# A nanobody against ribosomal protein S8

The target, ribosomal protein S8 from Thalassiosirales: MKNTIWNIATDLRNSQTSRRNFIFQPKTKLIVAFLNILWDEGFILGYKIYDSDPNLLKIFLKYKNGKPAMGSLKLISKPSHQIYYSASHLWKLDTKKSLIILTTHKGLMTIHECKQTHTGGKPLFIIK

The starting nanobody: EVQLVESGGGLVQAGGSLRLSCVASGITVRDNTLAWYRQPPGNERDWVATIFPLSITYADSVKGRFTVSRDNAKNTLYLQMNSLEPEDTATYYCWDPWNEIWGQGTLVTVSS

Predicted starting complex, target first:
């Protein structure tokens, strides 16, 4: 289940490419945390617990000018080469036009959240 | 039109195994979310498991004993039930949350 965050992001991207209005994902703390990041960053319209099946999250996909709101996904580090970055080091990274998501001792966080809270972490992937 | 048809239910002794099938038409099993539910006699439907395009989730009561899989060539969802207990006695349903369609159900009876 922990290694599924990439699979969930891929499913979202594939579903946007297929022009779906919504998709389903399991209701777990990890998935909700990831969806909150995507929602705050404008990559999805939102999500809710599905009324007809409370075991499901219904996720509403977002499009800009007919194209998926989430442009691309890139893996920053391999599992065998995950590198910890201190908060001060994160300030040195160029984050123009991209969202970097990290694993931290506090959970999934964006690079902006890490900078604001003086929290280091291991970069996972870049969106857009 | 979407249809789901379950089969494979029957009588089995405790500790035994049984495989249920859900044949879908009108949707492709590979690309969609589908679920297994069960309704014990005299009780409400309980969630068993859900398969997503890239993942599967299970109720705690069936983890390690039940396995969901699919055969994309036959457009069929399976529920492999192992180490069956009398408490697993129920009518088992396939559920399509996209179209809100239930199958007709297949009865599983587990004798002690």

The site considered here comprised the target's helical residues N7, T10 and D11, the strand from F22 to Q25, and loop residues R20, P26, Y50, S52, D53, N55 and L56. Nanobody positions are numbered sequentially, without an antibody scheme.

All structures and binding outcomes were predicted by computer, and none was measured. Each candidate was compared with the working design, the best up to that point. Initially this was the starting nanobody, which could not be placed reliably on the target.

## W95T and P97T

The CDR3 pair W95T and P97T was computed to be unfavorable. It replaced two ring-containing side chains with small polar ones, but neither version had a dependable binding position, so no contact explained the decline.

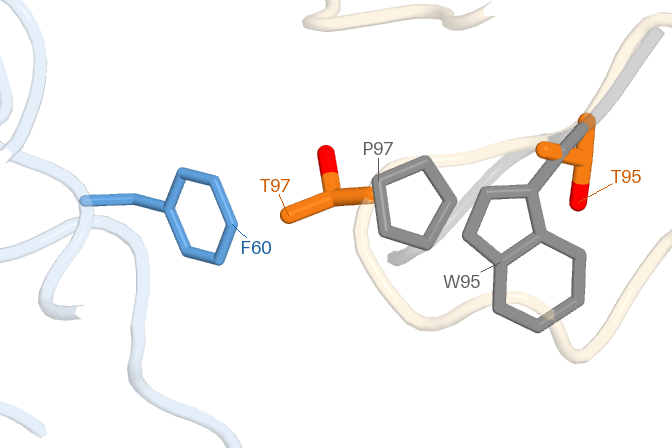
W95T and P97T near target F60, with the old binder overlaid on the new pose; in close-ups, old side chains are gray, new ones orange and target residues blue. Throughout, dashed lines are the polar contacts of just the one model drawn; the description keeps to bonds found in a majority of the models.

## P97L

P97L alone was also computed to be unfavorable. Leucine would free the CDR3 backbone from proline's constraint, but with placement still uncertain, the cause remained open.

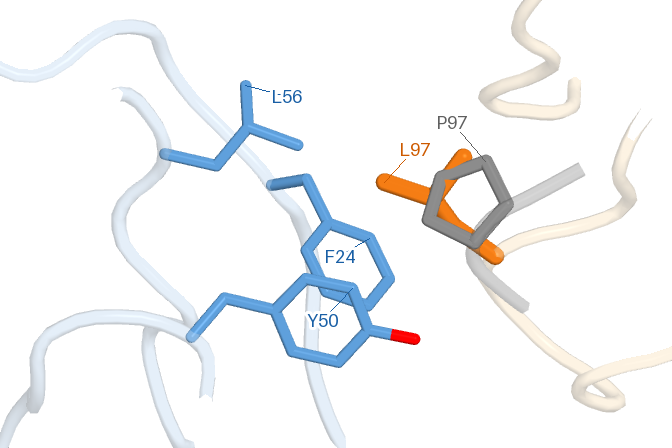
P97L with target F24, Y50 and L56.

## E100Y

For E100Y in CDR3, the computed effect was unfavorable. Exchanging a carboxylate for an aromatic ring left the nanobody without a credible pose or contacts to interpret.

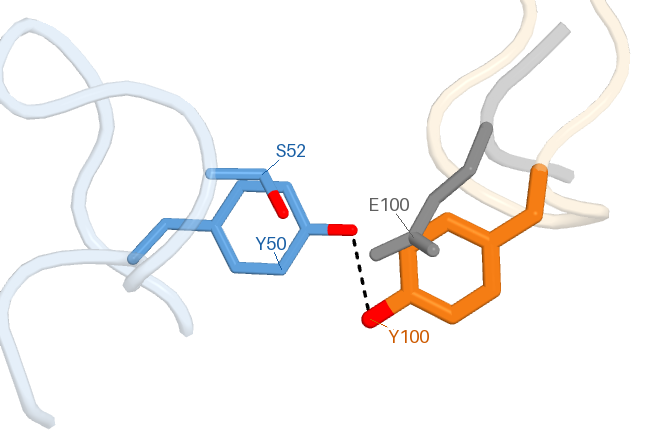
E100Y with target Y50 and S52.

## F52G and W98F

Combining F52G in CDR2 with W98F in CDR3 was computed to be unfavorable. Both reduced aromatic surface, but their effects could not be separated and the pose stayed unresolved. The starting sequence remained the working design.

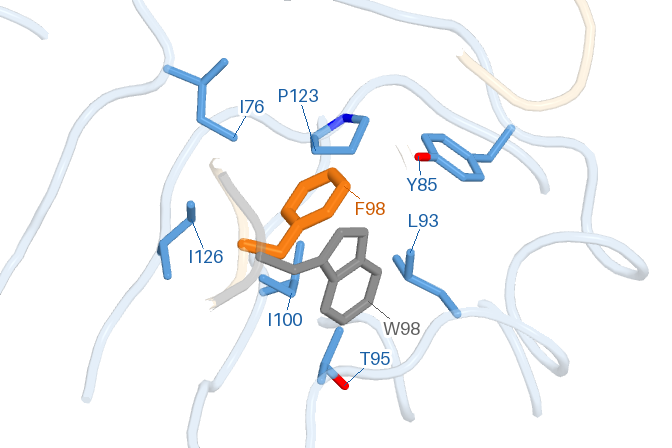
W98F near target Y85, L93 and I100, with the old binder overlaid on the new pose.

## L54S

L54S in CDR2 was computed to be favorable, and a defined complex emerged. The serine hydrogen-bonded to the backbone of target N7, while both its side chain and backbone bonded to target D11. A small hydroxyl group probably suited this polar helix surface better than leucine, which offers no side-chain hydrogen bonds. The mutation entered the working design.

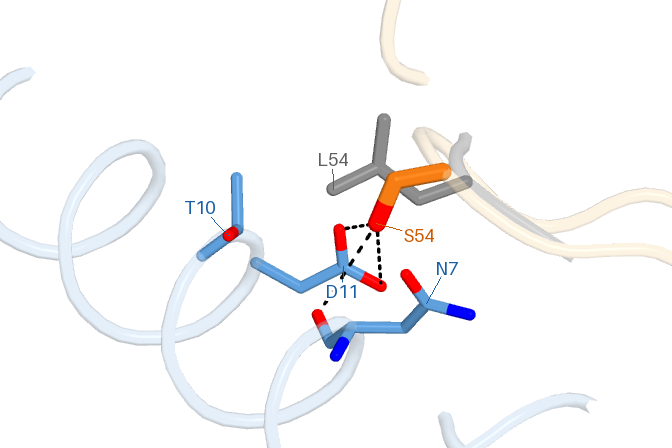
L54S with target N7, T10 and D11.

## T28D and F52Y

Together, T28D in CDR1 and F52Y in CDR2 were computed to be favorable. Binder position 28 made no lasting target contact before or after, and the tyrosine rested against target F24, Q25, P26 and L56, as phenylalanine had. These unchanged contacts did not explain the gain, and neither mutation could be credited alone. Both were carried forward.

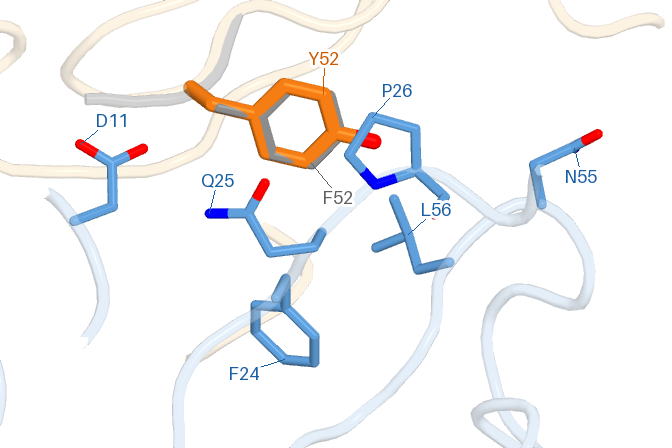
F52Y with target F24, Q25, P26 and L56.

## T57R

T57R in CDR2 was computed to be strongly unfavorable. The threonine had lain against target P26, and with arginine the complex was no longer well defined. A long, charged side chain may have fitted poorly where a compact one met the proline ring.

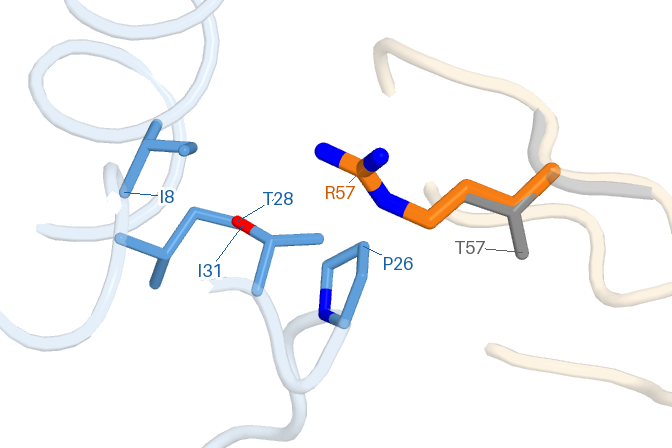
T57R near target P26 and T28, with the variant overlaid on the earlier pose.

## T33A

The computed effect of T33A in CDR1 was highly unfavorable. Threonine had touched target F24, whereas the alanine variant had no trustworthy placement. Removing the methyl and hydroxyl groups may have left a gap beside that ring or altered the loop's shape.

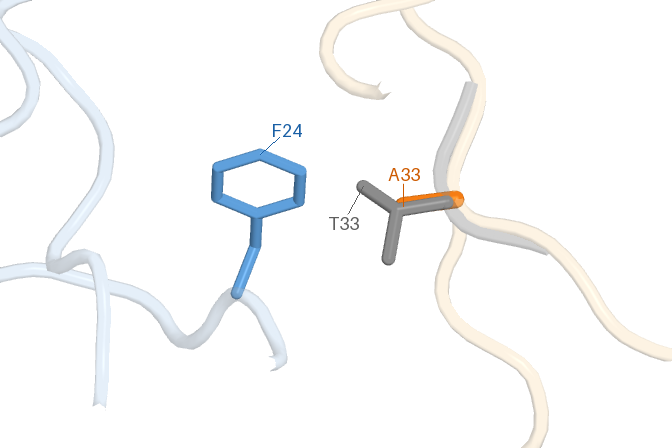
T33A beside target F24, with the variant overlaid on the earlier pose.

## W98R

W98R in CDR3 was computed to be strongly favorable. Tryptophan had lain against target R20, F22 and F24. Arginine kept the first two contacts, gave up the third and added a hydrogen bond to the F22 backbone. Its long, flexible chain could provide both packing surface and a hydrogen-bond donor, which may have outweighed the repulsion expected from nearby target R20. R98 joined the working design.

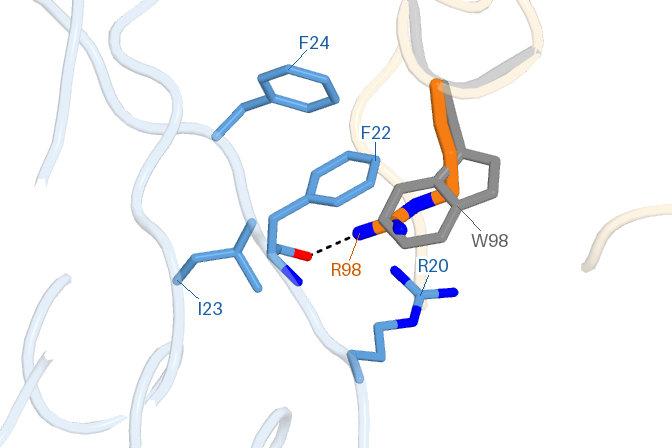
W98R with target R20, F22, I23 and F24.

## P53I

At the tip of CDR2, P53I was computed to be unfavorable. Both side chains contacted target D11, so the contacts did not account for the loss. Proline may have helped hold the neighboring binder S54 in position.

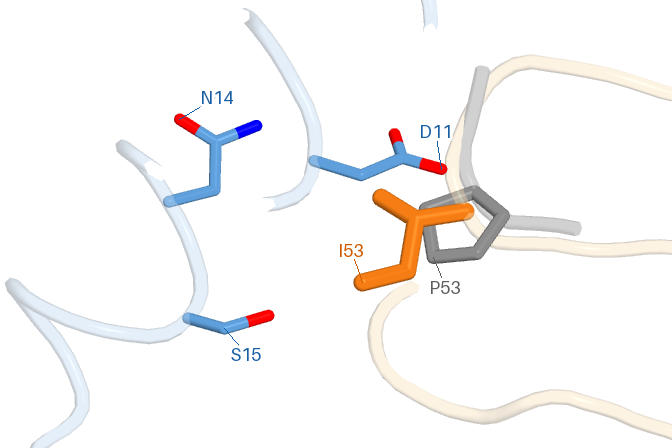
P53I with target D11, N14 and S15.

## Y52W

Y52W in CDR2 was computed to be sharply unfavorable. Tyrosine had fitted against target F24, Q25, P26 and L56, but tryptophan left the docking uncertain. Since phenylalanine had made the same contacts as tyrosine, the patch seemed to accommodate a single ring better than a fused pair.

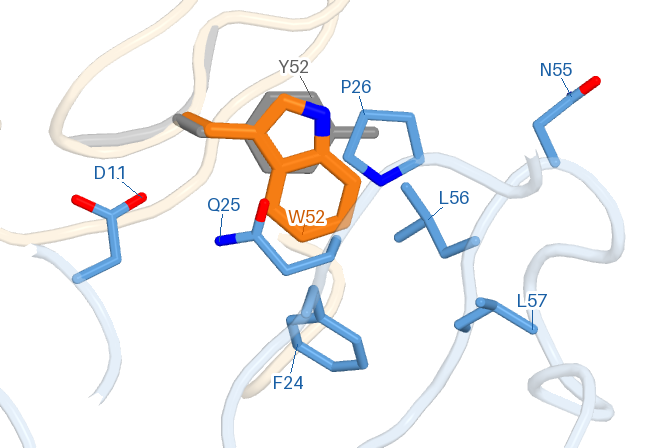
Y52W near target F24, Q25, P26 and L56, with the variant overlaid on the earlier pose.

## T33F and S54H

Pairing T33F in CDR1 with S54H in CDR2 was computed to be very unfavorable. Binder T33 had met target F24, and binder S54 had hydrogen-bonded to target N7 and D11. With rings at both positions, no reliable arrangement remained. Either substitution, or both, could have crowded the interface.

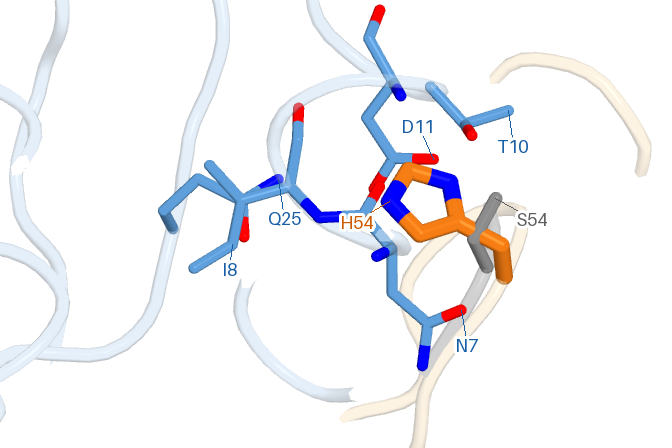
S54H near target N7, T10 and D11, with the variant overlaid on the earlier pose.

## T33H

On its own, T33H was computed to be strongly unfavorable. The CDR1 threonine's contact with target F24 again gave way to an unresolved complex. As both smaller and larger replacements had fared badly, the position appeared to depend on threonine's particular size and branching.

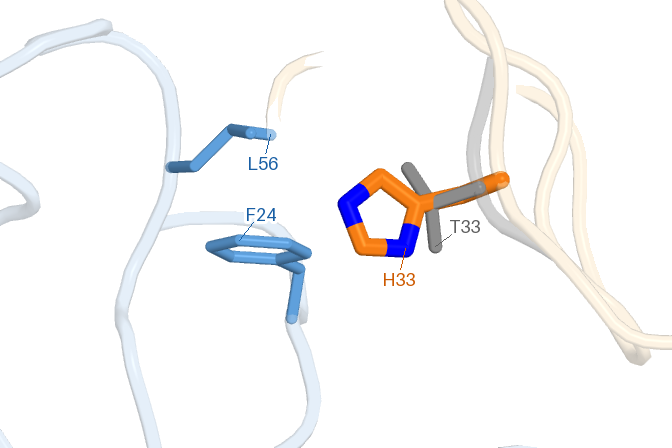
T33H near target F24 and L56, with the variant overlaid on the earlier pose.

## S54I

S54I in CDR2 was computed to be unfavorable. Isoleucine sat against target N7, T10 and D11, but serine's hydrogen bonds to N7 and D11 disappeared. Together with the earlier leucine, this suggested that nonpolar bulk was a poor substitute for hydrogen bonding at this helix.

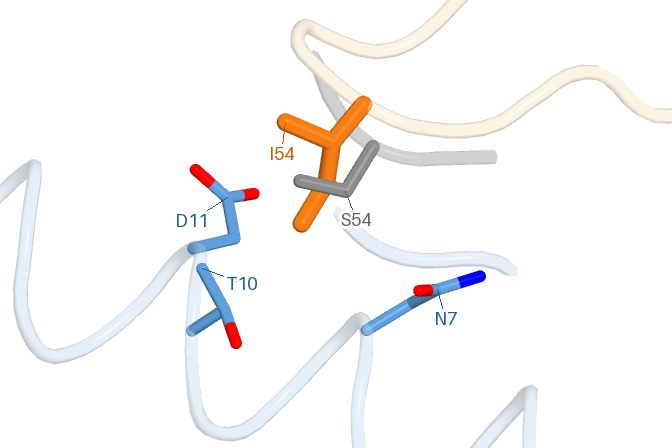
S54I with target N7, T10 and D11.

## E100L

For E100L in CDR3, the computed outcome was heavily unfavorable. Glutamate had hydrogen-bonded to target Y50 and S52, whereas leucine found no steady partner. The nanobody also shifted, losing the contacts of its D31 and R98 with target R20 and of its P97 with target Y50. The carboxylate therefore seemed to help orient the wider interface.

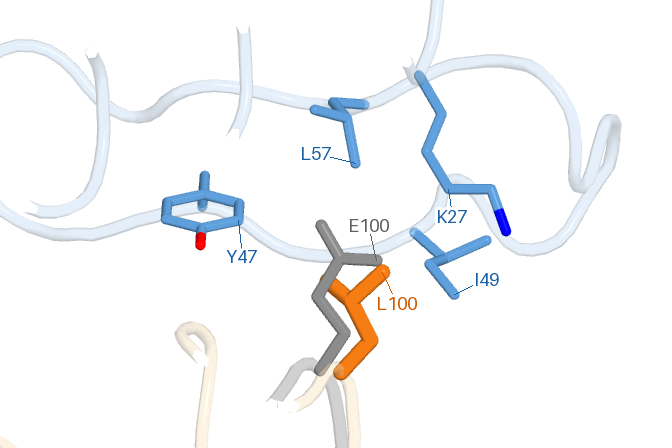
E100L near target K27, Y47, I49 and L57, with the old binder overlaid on the new pose.

## N32M and P53L

The combination of N32M in CDR1 and P53L in CDR2 was computed to be strongly unfavorable. Asparagine had hydrogen-bonded to target R20, and proline had touched target D11. The variant could not be positioned with confidence. Loss of the amide, loss of proline's rigidity, or both might have been responsible.

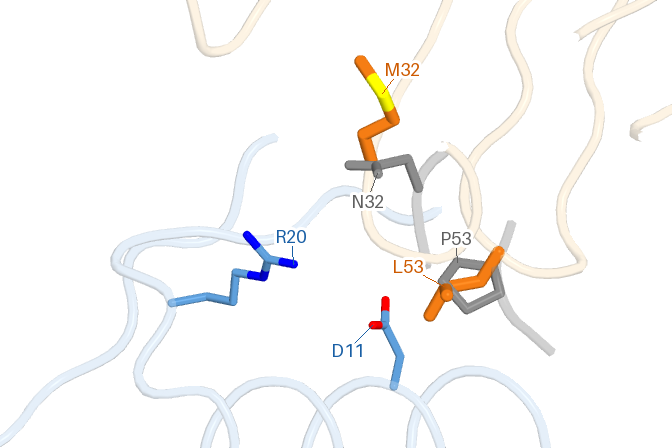
N32M and P53L with target R20 and D11.

## The resulting design

The best design carried T28D, F52Y, L54S and W98R. Its predicted binding was far more favorable than that of the starting nanobody, and its interface was modelled with confidence.

Final sequence: EVQLVESGGGLVQAGGSLRLSCVASGIDVRDNTLAWYRQPPGNERDWVATIYPSSITYADSVKGRFTVSRDNAKNTLYLQMNSLEPEDTATYYCWDPRNEIWGQGTLVTVSS

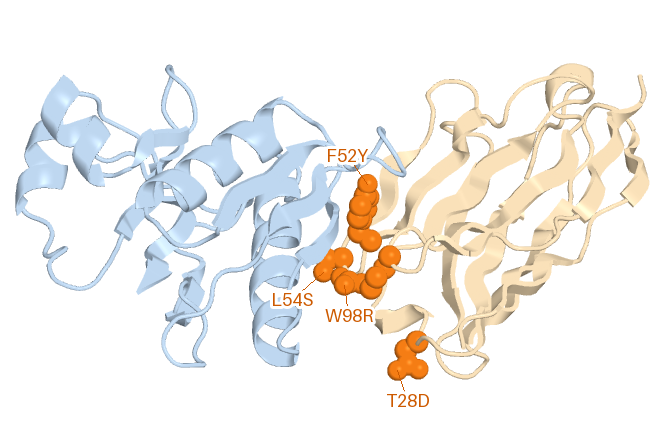
The final complex, with the target pale blue, the binder pale orange and side chains differing from the start shown as orange spheres.

## What the predictions favored

The predictions favored close packing around target F24, bordered by hydrogen bonds. That central patch took a compact threonine at binder position 33, a single aromatic ring at 52 and proline at 97, while binder T57 covered target P26.

At the edges, the preferred side chains were polar. Binder S54, following P53, bonded to target N7 and D11. Binder R98 reached the target F22 backbone, and binder E100 engaged target Y50 and S52. Target R20 bonded to binder N32 and the backbone of binder D31. Target D53 accepted contacts from binder W95 and framework Y37, and target N55 met framework Y37 and W47, although these interactions were not tested individually.

The changes to avoid, by these predictions, were alanine or a ring at binder position 33, tryptophan at 52, arginine at 57, replacement of P53, and hydrophobic side chains in place of S54 or E100.